# A Nanobody Interface with Bacillales Thioredoxin

The target, thioredoxin from Bacillales: MVKELRANEFDTLVKAEEKPVVLKFTADWCPGCKQLAPIVESVAEELEEEIAFYHVDVDEELEFAQQYQVMSIPTLILFKNGEEADRVTAPEASEEVVRDFSSQ

The starting nanobody, numbered sequentially along its chain: EVQLVESGGGVVQPGGSLRLSCAASGFTVSDRNMYWYRQAAGIERELIAAIRLGAPPDYVDSVKGRFTISRDNSENTMYLQMNSLRAEDTGLYYCATMMLDPRRYLRKYWGQGTLVTVSS

Predicted starting complex, target first:
């Protein structure tokens, strides 16, 4: 299960992490986020030894989302060595799309 | 158009009760996470109560046990029942929600606020 990341955990869970990290910016009221959630859960389980996945609840972490210029949800951001490598907003809710994004 | 209108504020003595209402239009309250904030003079708004989808209501420690958040979906209205009021509860009370605006950008929506004054 993709764990929640709070803004104060970013340094330890993302910046200090040797593996790539995918953050999913999301909210429970967001229809597109609801469609994407089970897809990301499945891919996260598939890739758990290679890639760390977390979700960020924008209702709780709006300032953090704004700091990363997350203007809409769902948004996935891929971090490598603590730095943003890529992002996608409103990705197609398919395992292939999410896997390809996460594995790059 | 999204609107939130708070009402029910007033002057009350310590130990008293008030019920605040947040009437919503332009969206359905049962589809959203809904929040109550309060702002005392000279400080920033603080979240005090939340009613979230699929979760029990949540409160900050200073109001837990005294305040109850609820919603009435048939009236499209959220409430805050405030009991055992204290002087420190004095402030302007806002309801809020977050959604995507028509441009699909994240936006927090607020009402104008309703004033609660607790004084002897």
């Amino acid at each position: 299960m993709v764990k929640e990341l709070r803004a104060n955990e970013f340094d330890t869970l993302v910046k200090a992490e040797e593996k790539p990290v995918v953050l999913k910016f999301t909210a429970d009221w967001c229809p597109g986020c609801k469609q994407l959630a089970p897809i990301v859960e499945s891919v996260a389980e598939e890739l758990e030894e290679e890639i760390a996945f977390y979700h960020v609840d924008v209702d709780e972490e709006l300032e953090f989302a704004q700091q990363y210029q997350v203007m809409s949800i769902p948004t996935l951001i891929l971090f490598k060595n603590g730095e943003e490598a890529d992002r996608v907003t409103a990705p197609e809710a398919s395992e292939e799309v999410v896997r390809d994004f996460s594995s790059q | 158009e999204v609107q939130l209108v708070e009402s029910g504020g007033g002057v009350v003595q310590p130990g008293g009760s008030l019920r605040l209402s947040c009437a919503a239009s332009g969206f359905t309250v049962s589809d959203r996470n809904m929040y109550w904030y309060r702002q005392a003079a000279g400080i920033e708004r603080e979240l005090i109560a939340a009613i979230r989808l699929g979760a029990p209501p949540d409160y900050v420690d200073s109001v837990k046990g005294r305040f109850t958040i609820s919603r009435d979906n048939s009236e499209n209205t959220m409430y805050l029942q405030m009991n055992s009021l204290r002087a420190e509860d004095t402030g302007l009370y806002y309801c809020a929600t977050m959604m995507l605006d028509p441009r699909r950008y994240l936006r927090k929506y607020w009402g104008q606020g309703t004033l609660v004054t607790v004084s002897s």

Every structure and binding outcome described here came from computation rather than experiment.

## The three binding loops

In trial 1, Gly54Asn in CDR2 and Met98Val in CDR3 were together predicted to strengthen binding. Gly54 had made no steady contact, whereas Asn54 hydrogen-bonded to target Asp28. Met98 had lain against target Trp29, Val58, Asp59 and Leu62, and the smaller valine kept only Asp59, while binder Leu106 and Lys108 now reached target Leu62. Neither mutation could be credited alone, and both entered the working design.

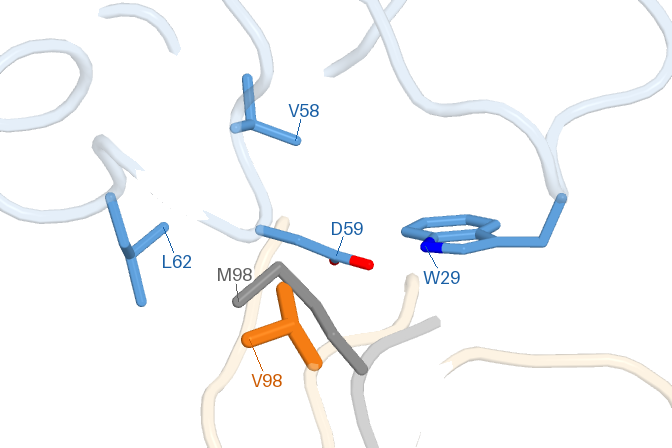
Met98Val, with the old side chain in gray, the new in orange, and target Trp29, Val58, Asp59 and Leu62 in blue. Dashes in these pictures mark polar contacts in a single prediction; the text goes by what most predictions agree on, which may be fewer bonds.

In trial 2, Asp31Glu in CDR1 and Met99Ile in CDR3 probably impaired binding severely, according to the model. Both positions only grazed target Trp29, before and after, so their own contacts did not explain the result. Elsewhere, binder Arg104 lost its backbone hydrogen bond to target Ser72, and binder Lys108 left target Leu62. Neither mutation was kept.

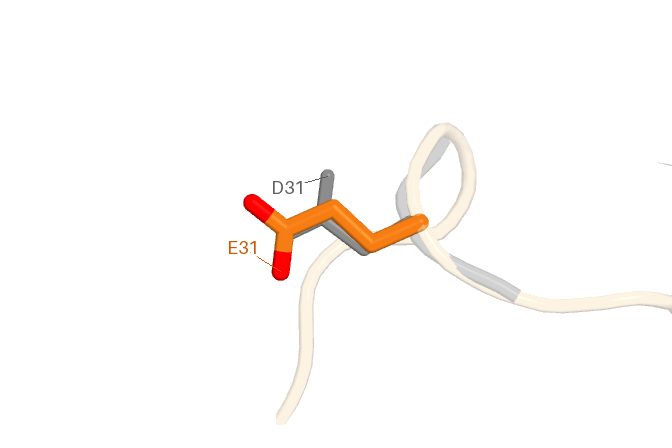
Asp31Glu, with no target residue near enough to be drawn.

## The acidic patch

Trial 3 combined Tyr35Lys in CDR1 with Lys108Arg in CDR3, and the computation placed it above the working design. Tyr35 had hydrogen-bonded to target Asp59; lysine bonded to that residue's backbone and formed a salt bridge with target Glu60. Arg108 stayed against target Leu62 and added a salt bridge to target Glu63. Better charge pairing with this acidic surface was a plausible cause, and both mutations were carried forward.

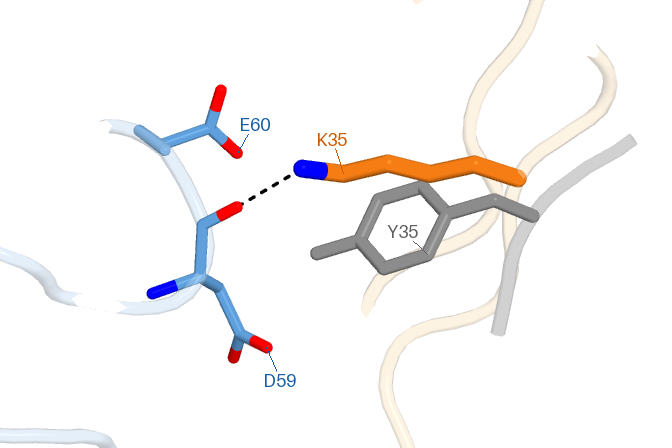
Tyr35Lys beside target Asp59 and Glu60.

For trial 4, Asn33Tyr with Lys35Asp in CDR1, the prediction was a large loss in affinity. Asn33 had hydrogen-bonded to target Asp28 and Asp59, and Lys35 had paired with target Glu60. The variant could not be placed reliably on the target, so its contacts were unknown. A bulky ring may have fitted poorly, or the added acid may have been repelled. The pair was discarded.

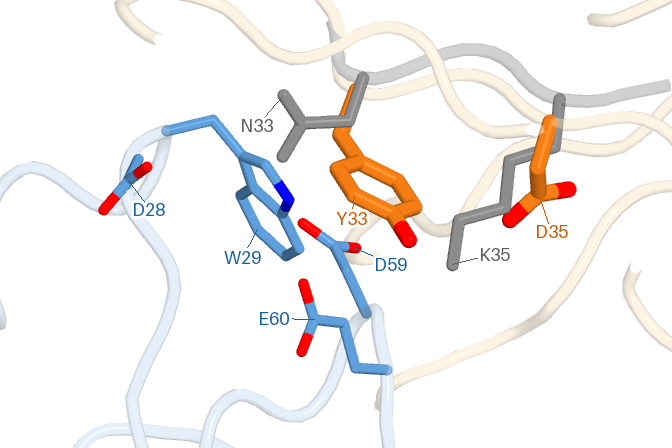
Asn33Tyr and Lys35Asp with target Asp28, Trp29, Asp59 and Glu60.

## Around target Trp29

In trial 5, Leu106Tyr in CDR3 was predicted to weaken binding greatly. Leucine had nestled among target Trp29, Val58, Leu62, Met71 and Ile73, with a backbone-to-backbone hydrogen bond to that methionine. No dependable bound structure emerged for tyrosine, suggesting that this hydrophobic hollow could not accept a larger ring with a polar tip. Leu106 stayed.

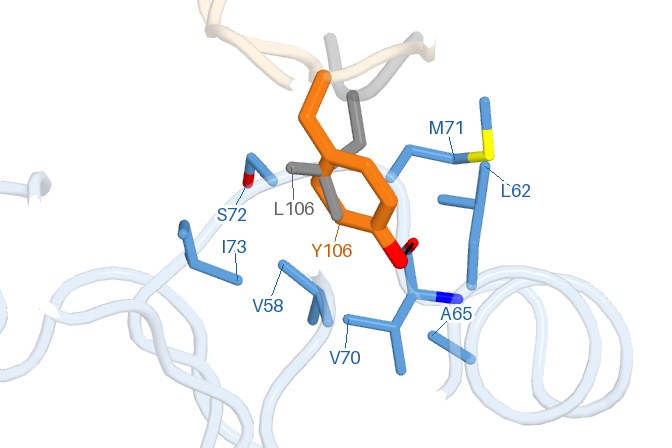
Leu106Tyr among target residues including Val58, Leu62, Met71 and Ile73.

In trial 6, Arg32Lys in CDR1 probably made no real difference to modelled binding. Both side chains rested against target Trp29, and their similar length and charge presumably made them interchangeable there. The working design retained arginine.

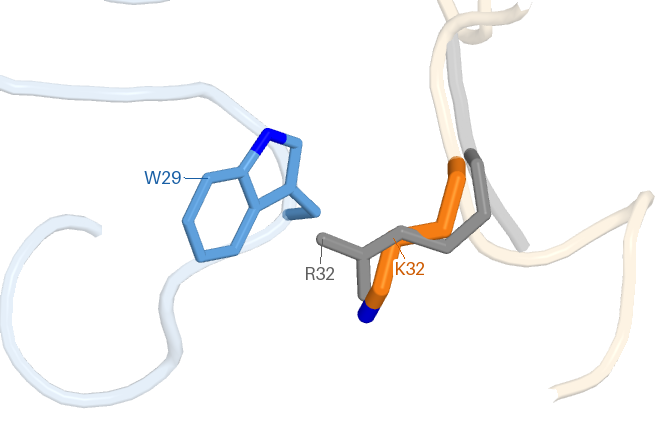
Arg32Lys next to target Trp29.

## Target Asp28 and the Asp59 to Glu63 stretch

Computed ranking put trial 7, Asn33Met in CDR1, below the working design. Methionine still touched target Asp59 but lacked asparagine's hydrogen bonds to it and to target Asp28. Binder Lys35, Asn54 and Val98 also lost their respective interactions with target Glu60, Asp28 and Asp59. The small amide thus appeared to support a wider network, and it was retained.

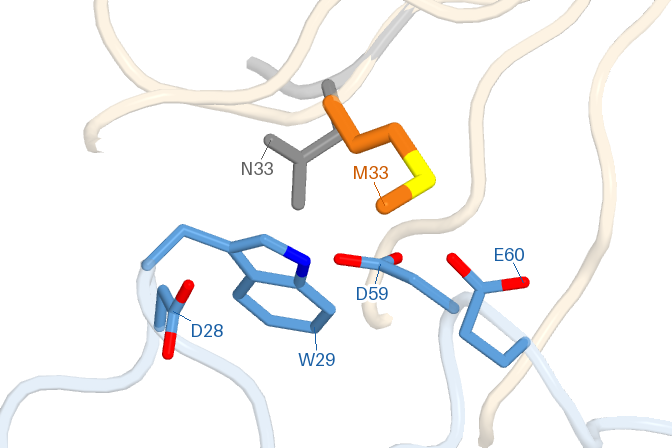
Asn33Met with target Asp28, Trp29, Asp59 and Glu60.

For trial 8, Arg52Ala in CDR2 with Arg108Lys in CDR3, the expected result was a loss in affinity. Alanine gave up Arg52's salt bridge to target Glu60 and made no steady contact. Lys108 still met target Leu62 but did not pair with Glu63, and binder Val98 left target Asp59. The missing salt bridges offered a likely explanation, though their effects could not be separated. Both arginines stayed.

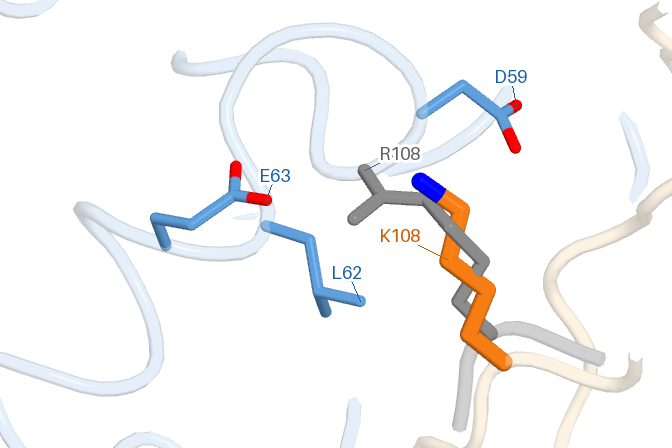
Arg108Lys beside target Asp59, Leu62 and Glu63.

In trial 9, Asn33Arg in CDR1 and Asn54Arg in CDR2 weakened predicted binding. Arg33 replaced asparagine's hydrogen bonds with salt bridges to target Asp28, Asp57 and Glu60. Binder Lys35 gained a bridge to target Asp59, and binder Val98 reached target Trp29. However, position 54 lost its hydrogen bond to target Asp28, and binder Arg52 lost its bridge to target Glu60, perhaps through competition with Arg33. New charge pairs evidently did not guarantee improvement, and the variant was set aside.

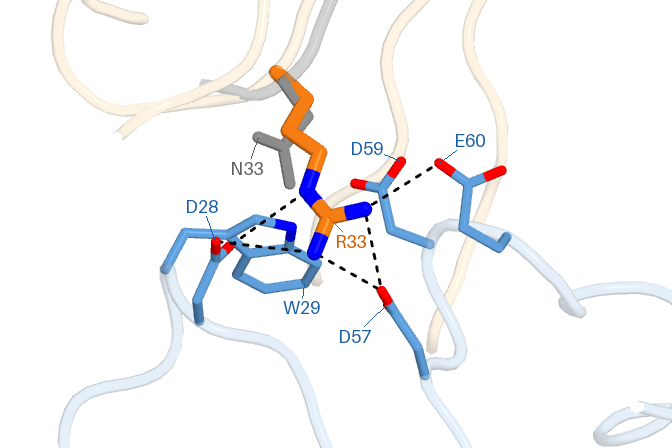
Asn33Arg with target Asp28, Trp29, Asp57, Asp59 and Glu60.

In trial 10, Arg108Tyr in CDR3 probably impaired modelled binding by a wide margin. Tyrosine preserved the contact with target Leu62 but not the salt bridge to Glu63, and the bridge between binder Lys35 and target Glu60 also disappeared. Position 108 therefore seemed to need positive charge as well as packing, and arginine was retained.

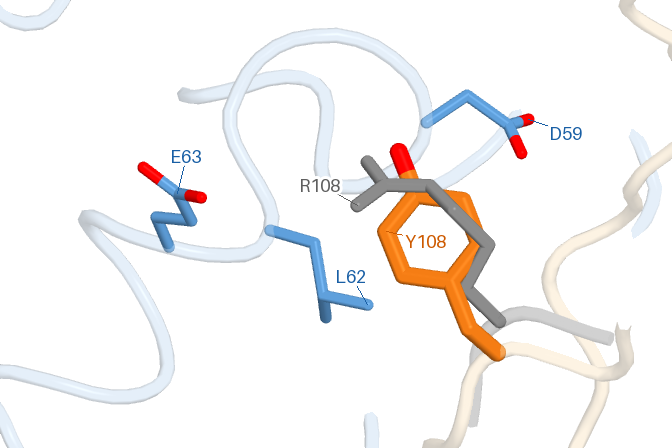
Arg108Tyr beside target Asp59, Leu62 and Glu63.

## The target's Met71 loop and the polar contacts

Trial 11 paired Lys35Tyr in CDR1 with Tyr105Gly in CDR3, and was computed to rank below the working design. Tyr35 offered target Glu60 a hydrogen bond in place of a salt bridge, while Gly105 scarcely reached target Met71, where the ring had rested. Binder Arg104 lost its bond to target Ser72, and binder Leu106 left target Trp29 and Leu62, though it gained a backbone hydrogen bond to target Gln66. Lost charge, lost packing or a more flexible loop could each have contributed. Neither mutation was adopted.

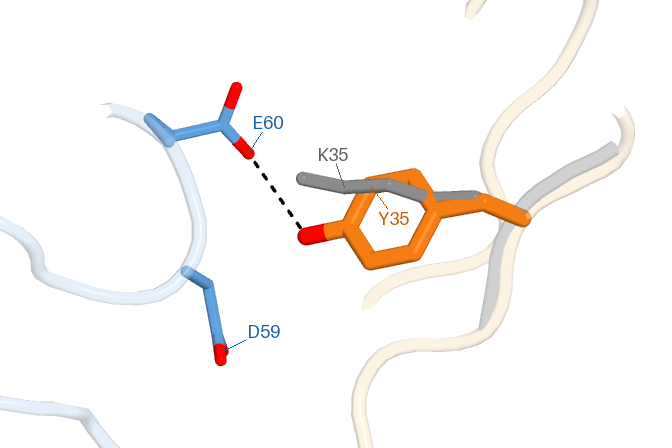
Lys35Tyr beside target Asp59 and Glu60.

For trial 12, Asn54Phe in CDR2 with Arg107Tyr in CDR3, the prediction was no real difference in affinity. Phe54 lay against target Asp28 instead of hydrogen-bonding to it, and either residue at 107 merely brushed target Leu62. Binder Leu106 gained target Val70 but lost Trp29 and Leu62, and binder Arg104 lost its bond to target Ser72. The hydrogen bond at position 54 thus seemed dispensable in this pairing. The working design was unchanged.

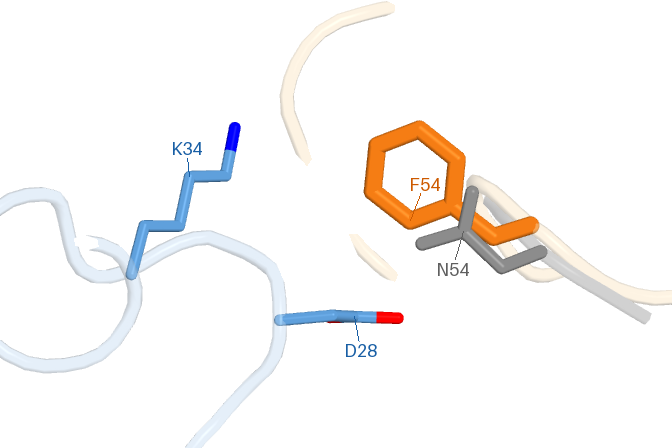
Asn54Phe near target Asp28 and Lys34.

In trial 13, Asn33Asp in CDR1 and Leu100Thr in CDR3 were predicted to weaken binding sharply. No trustworthy complex emerged, leaving only the old contacts to reason from. Aspartate would have brought negative charge to where asparagine had bonded to target Asp28 and Asp59, and threonine would have offered target Trp29 less hydrophobic surface than leucine had. Both mutations were dropped.

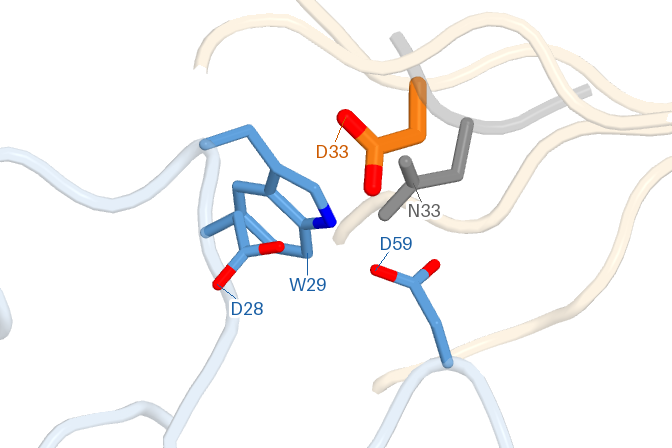
Asn33Asp with target Asp28, Trp29 and Asp59.

In trial 14, the CDR3 mutations Val98Arg and Tyr105Leu probably impaired binding severely, as modelled. Val98 had touched target Asp59 and Leu62, and Tyr105 had covered target Met71, but the variant's position on the target was uncertain. Arginine may have been hard to accommodate where nonpolar valine and methionine had fitted, or the ring at 105 may have mattered. Neither mutation was kept.

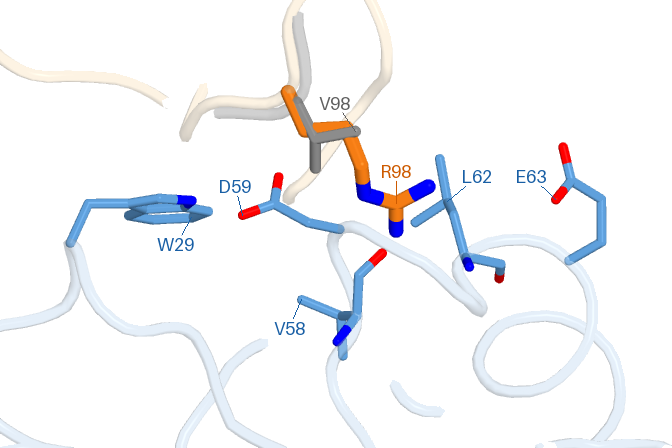
Val98Arg, overlaid on the earlier design's pose, with target Trp29, Val58, Asp59, Leu62 and Glu63.

## The target's Asp28 and Trp29 loop

The computation placed trial 15, Leu53Phe with Asn54Tyr in CDR2, below the working design. Leu53 had contacted target Asp28 and Trp29, whereas phenylalanine met only the aspartate. Tyr54 exchanged a hydrogen bond to that aspartate for packing, and binder Val98 left target Asp59. Since a ring at 54 had been tolerated in trial 12, position 53 was the likelier cause, although it was never changed alone. The pair was rejected.

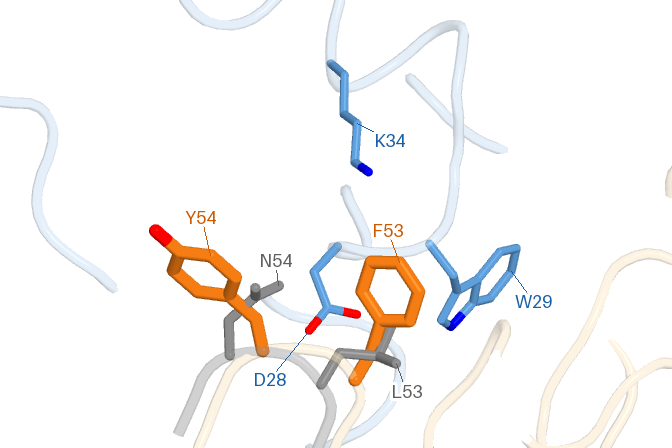
Leu53Phe and Asn54Tyr near target Asp28, Trp29 and Lys34.

For trial 16, Arg32Tyr in CDR1, the expected result was a gain in affinity. Tyrosine lay against target Trp29 as arginine had, while binder Val98 lost contact with target Asp59, so no new contact explained the gain. An aromatic ring may simply have matched the tryptophan better than flexible arginine or lysine did. The mutation joined the working design.

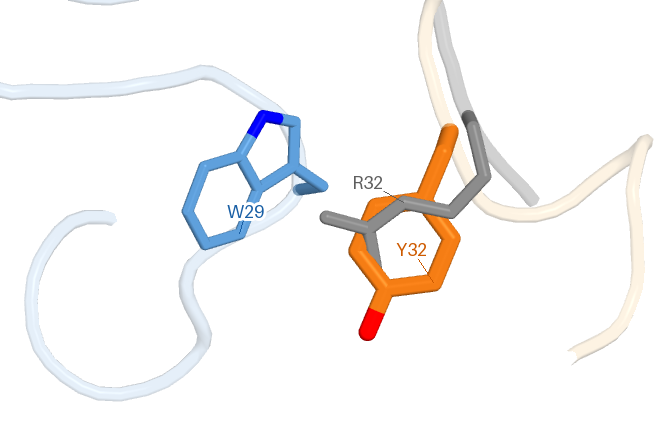
Arg32Tyr next to target Trp29.

## The whole interface

The best design of the series carried Arg32Tyr, Tyr35Lys, Gly54Asn, Met98Val and Lys108Arg. It ranked far above the starting nanobody in predicted binding, and its interface was modelled with confidence.

Its sequence: EVQLVESGGGVVQPGGSLRLSCAASGFTVSDYNMKWYRQAAGIERELIAAIRLNAPPDYVDSVKGRFTISRDNSENTMYLQMNSLRAEDTGLYYCATVMLDPRRYLRRYWGQGTLVTVSS

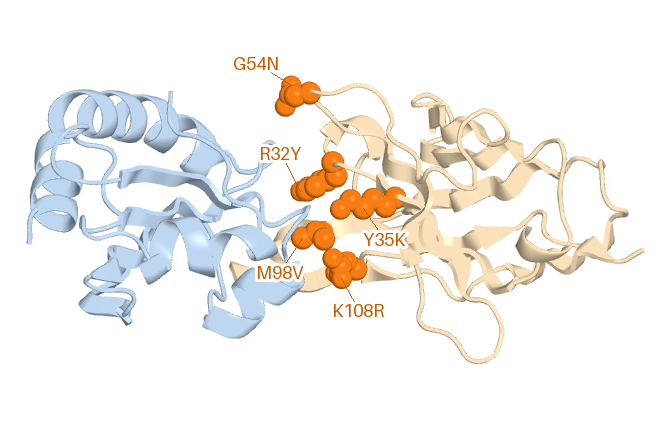
The final complex, with the target in pale blue, the binder in pale orange and side chains that differ from the start as orange spheres.

The predictions favored a binder that surrounded target Trp29 with aromatic and aliphatic side chains: tyrosine at 32 and leucines at 53, 100 and 106. Leu106 also filled the neighboring hydrophobic hollow and, with binder Arg104 and Tyr105, held the target's Met71 to Ile73 loop through packing and backbone hydrogen bonds.

Against the acidic surface, they favored well-placed positive charge, with binder Lys35 and Arg52 facing target Glu60 and binder Arg108 facing target Glu63. Position 33 did best with a small, neutral amide linking target Asp28 and Asp59, while position 54 appeared more tolerant.

They disfavored tyrosine at 106 or 108 and methionine at 33, each tested alone. Less certainly, because the mutations came in pairs, they argued against acids at 33 or 35, extra arginines at 33, 54 or 98, phenylalanine at 53, smaller side chains at 52, 100 or 105, and even the mild-looking combination of Asp31Glu and Met99Ile.